# Design review: a nanobody against a Geomicrobium serine hydrolase

The starting design is a nanobody (VHH) for which the model finds no reliable placement on its target, a serine hydrolase family protein from Geomicrobium. The structures and binding effects described here may be plausible, but all are predictions, not measurements.

Target sequence: MTKQVLFIHSAGPQNAHEGSDALKGSLVQQLGNDYEWMAPPMPFPEDPKYAQWKAVLDESFASMHDGVVLIGHSLGGSVLLKYLSEEKCHVSISALCLIASPFWGVADWRREDFVLCEDFGTRLPTIPHMYFYQSKDDDQVPDTHMVYYAEKIRSLNPRLLSGKDHLFQDGLPELVTDLKQLQ

Starting nanobody: QVQLVESGGGSVQAGGSLRLSCAASGQTSSIGGMGWFRQAPGKEREGVAALRTWFGATYYADSVKGRFTVSLDNAKNTVYLQMNSLKPEDTALYYCAAARRSGESLFDPDKYDYWGQGTQVTVSA

Residues are numbered sequentially along each chain, not by an antibody scheme. Each design is compared with the reference, the best design up to that point.

## Design 1: glutamate 104 to aspartate

This CDR3 mutation is expected to help. The nanobody now has a defined pose, in which its Asp104 rests against the target's Pro142 and hydrogen bonds to the helical residues Thr144 and His145. The shorter side chain may hold the carboxylate at a better distance from these partners. The mutation is kept.

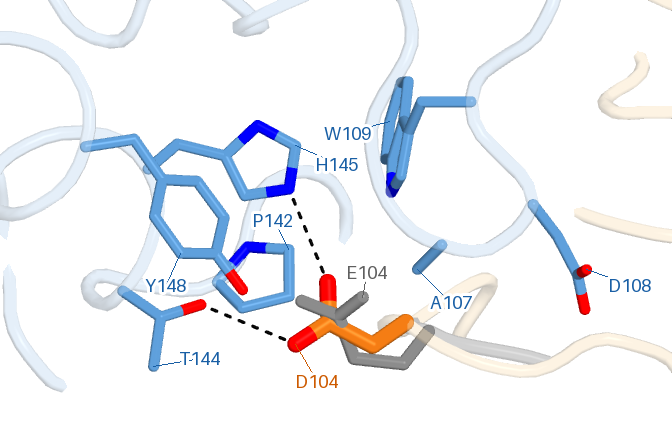
Glutamate 104 (old, gray) to aspartate (new, orange), with target residues including Pro142, Thr144 and His145 in blue. Dashes in these pictures mark polar contacts in a single prediction; only those that persist from model to model count as bonds in the text.

## Design 2: alanine 57 to proline, arginine 101 to proline

The pair is predicted to weaken binding greatly. In the reference, Ala57 in CDR2 lies against the target's Trp104 and Arg111, and Arg101 in CDR3 against its Asp139. With the prolines, no dependable pose remains. Proline restricts the backbone and removes an amide hydrogen, so either could distort its loop. Neither is kept.

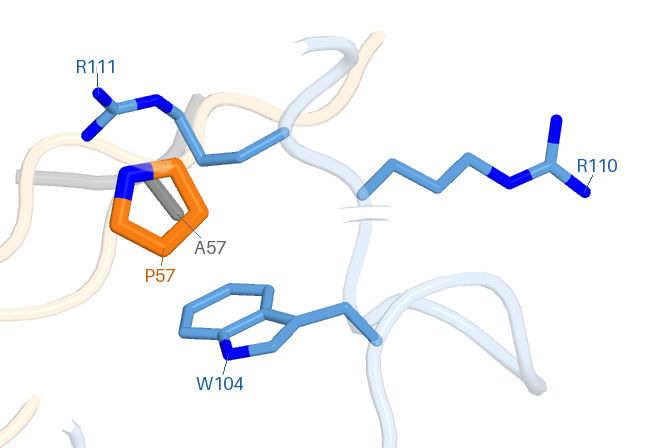
Alanine 57 to proline, overlaid on the earlier design's pose, with target Trp104, Arg110 and Arg111.

## Design 3: tyrosine 59 to threonine

This CDR2 change is computed to be favorable. Tyr59 lies along target residues Asp108 to Arg110 and hydrogen bonds to their backbone, whereas threonine meets only Asp108. Meanwhile the binder's Trp54 shifts from the target's His166 and Leu167 to Gly12, Pro13 and Glu46, and Ala57 leaves Arg111. The local losses do not explain the gain, though a resettled loop might. Thr59 enters the reference.

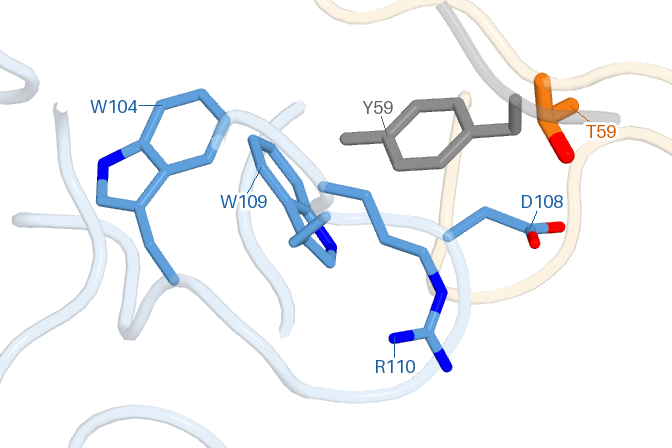
Tyrosine 59 to threonine, with target Trp104, Asp108, Trp109 and Arg110.

## Design 4: phenylalanine 55 to leucine

With leucine at this CDR2 position, the nanobody is less likely to bind, by the model. Phe55 sits among the target's Ala11, Leu75, Pro102, Trp104 and Trp109, and its backbone hydrogen bonds to Arg111. Leucine retains only the Trp109 contact. Polar contacts are both gained and lost elsewhere, but the likely cost is an underfilled hydrophobic pocket. Phenylalanine stays.

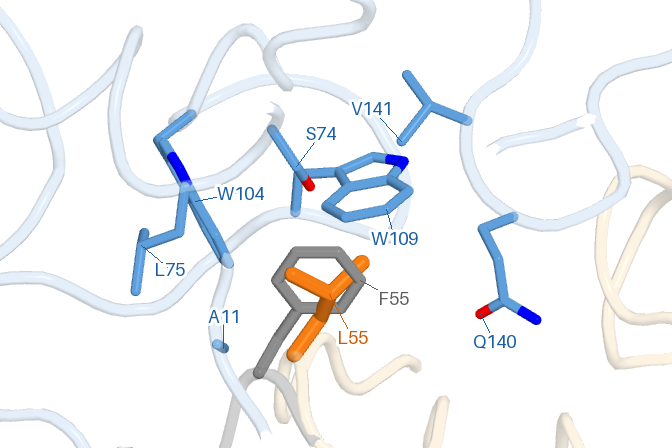
Phenylalanine 55 to leucine, with target residues including Ala11, Leu75, Trp104 and Trp109.

## Design 5: glycine 32 to serine, tryptophan 54 to leucine

This design is expected to be a much stronger binder. In CDR2, Leu54 keeps the tryptophan's contact with the target's Ala11 and trades Gly12, Pro13 and Glu46 for Gln140. In CDR1, Ser32 grazes both Asp139 and Gln140 of the target, where glycine brushes only Gln140.

The binder's Phe55 also reaches Val141, its Ser102 meets Gln140, and its Arg101 forms a salt bridge with Asp139, although Arg100 and Leu106 each lose a contact. Less bulk at 54 may let the loops seat better, but this comparison cannot divide the credit. Both mutations carry forward.

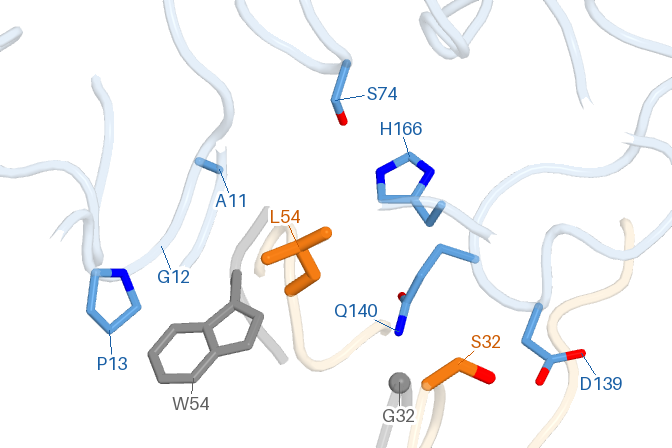
Tryptophan 54 to leucine and glycine 32 to serine, with target residues including Ala11, Asp139 and Gln140.

## Design 6: isoleucine 31 to histidine, phenylalanine 55 to aspartate, threonine 58 to methionine, serine 102 to glycine

Together these are computed to be highly unfavorable. The model can no longer place the nanobody with confidence. Aspartate at 55 is the main suspect, since it would bury a charge in the hydrophobic pocket. Glycine could also loosen CDR3 where Ser102 hydrogen bonds to the backbone of the target's Asp139 and Gln140. The binder's Ile31 and Thr58 make only glancing contacts in the reference. All four mutations are dropped.

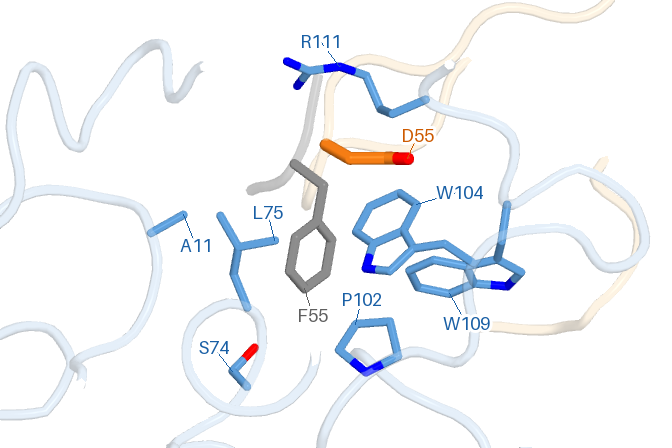
Phenylalanine 55 to aspartate, with target residues including Leu75, Pro102, Trp104 and Trp109.

## Design 7: arginine 52 to asparagine

This single CDR2 mutation is expected to hurt badly. Arg52 lies against the target's Trp109 and hydrogen bonds to the backbone of Asp108, while the asparagine variant has no settled pose. A short, polar side chain probably offers the tryptophan too little nonpolar surface. The reference stands.

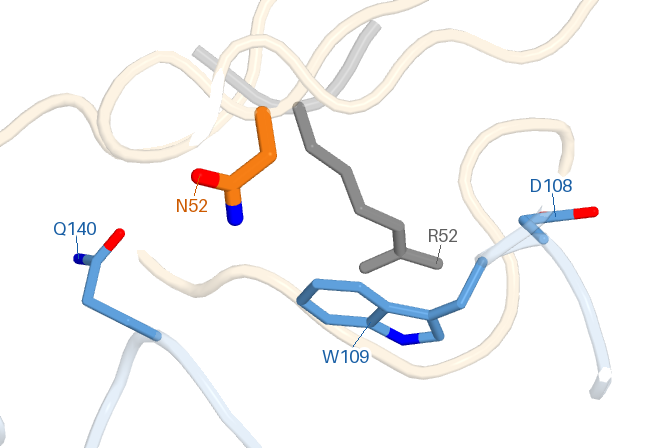
Arginine 52 to asparagine, with target Asp108, Trp109 and Gln140.

## Design 8: serine 32 to glycine, arginine 101 to proline

By the model, this combination is far less likely to bind. The pose becomes uncertain, and proline cannot replace Arg101's salt bridge to the target's Asp139. Ser32 has only light contacts to lose. Pro101 also appears in design 2, which casts suspicion on it, though it is never tested alone. Both mutations are discarded.

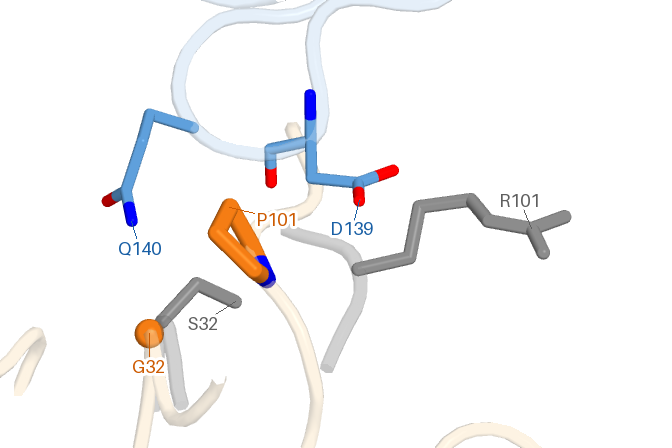
Arginine 101 to proline and serine 32 to glycine, overlaid on the earlier design's pose, with target Asp139 and Gln140.

## Design 9: arginine 52 to threonine, aspartate 104 to threonine

A large loss of binding is predicted for this pair. No reliable pose emerges. In the reference, the binder's Asp104 hydrogen bonds to the target's Trp109, His145 and Tyr148, and pairs backbone to backbone with Asp108. A threonine hydroxyl is unlikely to serve as many partners as a carboxylate, and threonine at 52 may be too small to cover Trp109. Either could be responsible, and neither is kept.

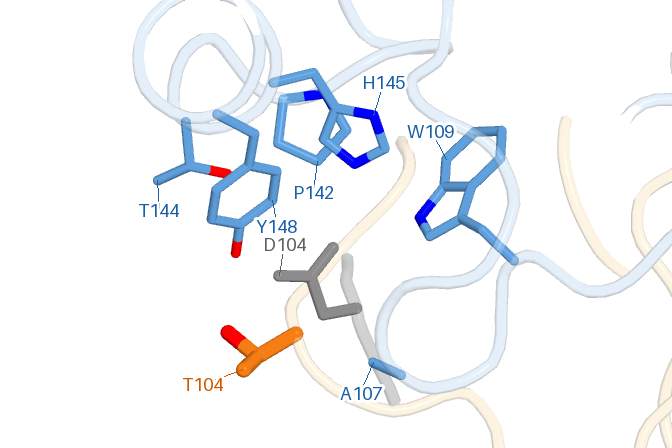
Aspartate 104 to threonine, overlaid on the earlier design's pose, with target residues including Trp109, His145 and Tyr148.

## Design 10: glycine 56 to alanine, arginine 101 to lysine

These mutations are predicted to strengthen binding. Ala56 in CDR2 skims the target's Glu46 and Asp47 as well as Arg111, which glycine already brushes. Lys101 stays against Asp139 but without the salt bridge. The contacts offer no clear explanation, though alanine may steady the loop. This design becomes the reference.

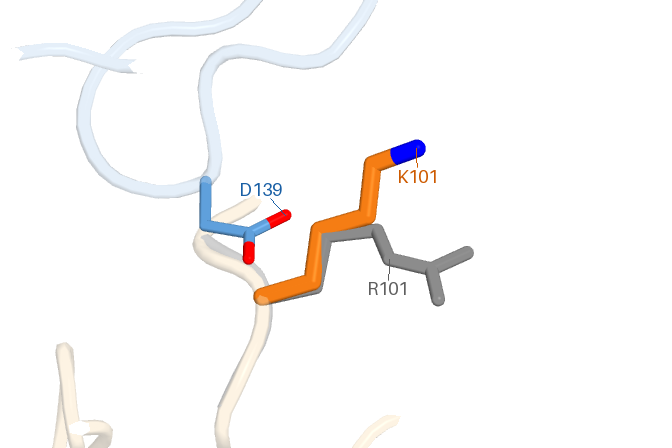
Arginine 101 to lysine, with target Asp139.

## Design 11: serine 32 to aspartate, arginine 52 to lysine

The result is expected to be a much weaker binder. Its placement on the target is unresolved. Aspartate at 32 would put a negative charge near the target's Asp139, and lysine lacks the flat guanidinium group that may help Arg52 lie against Trp109. The two effects cannot be separated, and the reference is unchanged.

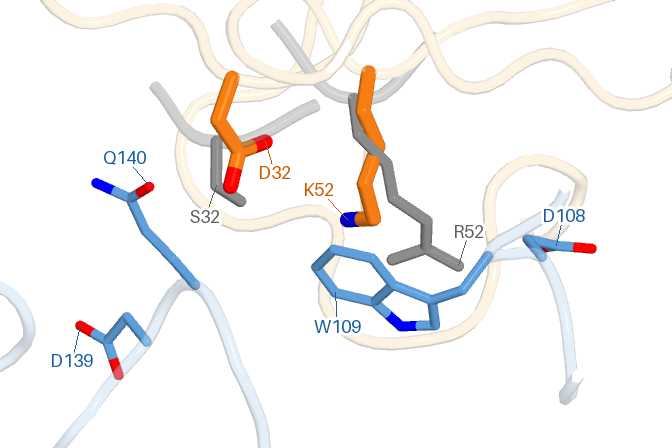
Arginine 52 to lysine and serine 32 to aspartate, with target Asp108, Trp109, Asp139 and Gln140.

## Design 12: serine 32 to glycine

On its own, this reversion is computed to be unfavorable. Glycine still grazes the target's Gln140 but no longer Asp139. The binder's Asp104 loses its hydrogen bond to Tyr148, while Arg52 gains a salt bridge to Asp108. Serine therefore contributes despite its slight contact, perhaps by limiting CDR1 flexibility, and it stays.

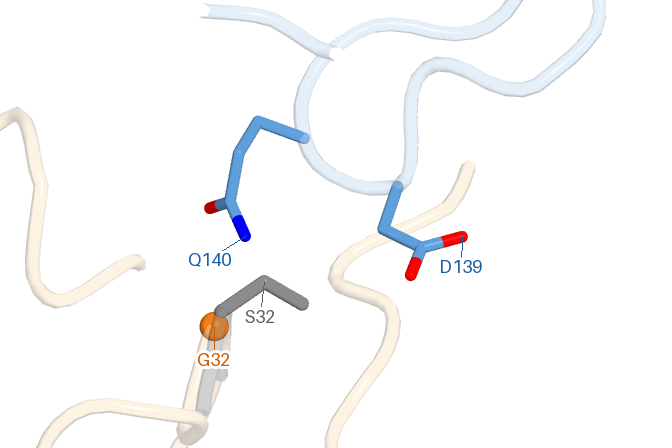
Serine 32 to glycine, with target Asp139 and Gln140.

## Design 13: leucine 54 to histidine, leucine 106 to arginine

The two are expected to hurt considerably. His54 keeps the contact with the target's Gln140 but loses Ala11, which may prefer a nonpolar neighbor. In CDR3, Arg106 keeps the backbone hydrogen bond to the target's Asp108 and adds contact with it, while the binder's Arg52 gains a salt bridge there. These modest changes do not readily account for so large a drop. Both leucines remain.

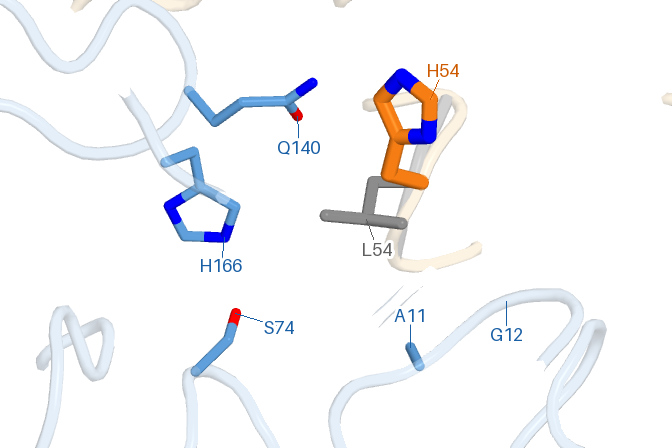
Leucine 54 to histidine, with target residues including Ala11, Gly12 and Gln140.

## Design 14: leucine 106 to lysine

Lysine here is predicted to weaken binding sharply. Like arginine, it preserves the backbone hydrogen bond and leans on the target's Asp108, so the contacts do not explain the loss. Leucine may support the shape of CDR3 in a way that neither charged residue can. It is retained.

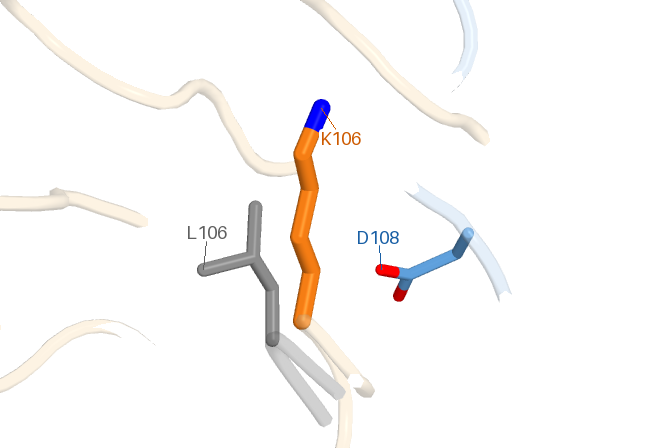
Leucine 106 to lysine, with target Asp108.

## Design 15: serine 30 to arginine, arginine 52 to leucine, threonine 53 to isoleucine, threonine 59 to tyrosine

This set makes the nanobody more likely to bind, by the model. Arg30 in CDR1 forms a salt bridge with the target's Asp139, where serine has no steady contact. Leu52 touches both Trp104 and Trp109 of the target, suggesting that nonpolar coverage can stand in for arginine. The restored Tyr59 hydrogen bonds to Asp108 and lies against Arg110, while position 53 has no lasting contact before or after.

The binder's Ser102 gains contact with Trp109, and its Asp104 trades Ala107 and Trp109 for Thr144 and closer contact with Tyr148. All four mutations are kept, though none can be credited individually.

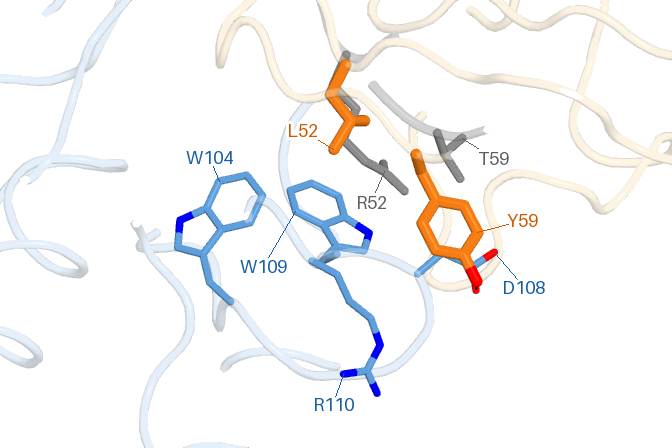
Arginine 52 to leucine and threonine 59 to tyrosine, with target Trp104, Asp108, Trp109 and Arg110.

## The final design

Design 15 is the best overall, with a confidently modelled interface and far stronger predicted binding than the start. It differs from the start by Arg30, Ser32, Leu52, Ile53, Leu54, Ala56, Lys101 and Asp104.

Final nanobody: QVQLVESGGGSVQAGGSLRLSCAASGQTSRISGMGWFRQAPGKEREGVAALLILFAATYYADSVKGRFTVSLDNAKNTVYLQMNSLKPEDTALYYCAAARKSGDSLFDPDKYDYWGQGTQVTVSA

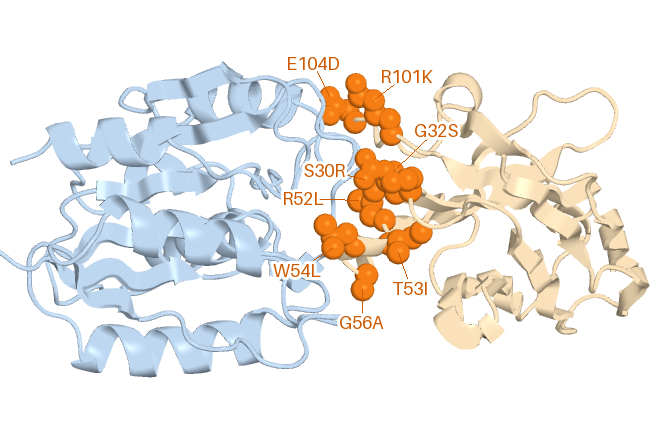
The final complex, with the target pale blue, the binder pale orange and side chains that differ from the start as orange spheres.

## What the target wants

The predictions favor a hydrophobic CDR2, with phenylalanine at 55 filling the pocket of target Leu75, Pro102, Trp104, Trp109 and Val141. The best design flanks it with Leu52 against the two tryptophans and Leu54 against Ala11 and Gln140. Position 59 appears to depend on context, since threonine helps early but tyrosine returns.

In CDR3, they favor aspartate at 104, hydrogen bonding to the target's Thr144, His145 and Tyr148, and leucine at 106. Backbone hydrogen bonds from binder residues 102 to 106 hold this loop to the target's Asp108, Trp109 and Asp139. Around Asp139, the favored arrangement has basic side chains at binder positions 30 and 101, and serine at 32.

The clearest things to avoid are leucine at 55, asparagine at 52, glycine at 32 and lysine at 106, each computed to be unfavorable alone. Proline at 57 or 101, aspartate at 32 or 55, threonine or lysine at 52, histidine at 54, threonine at 104 and arginine at 106 are also suspect, but only from combined mutations.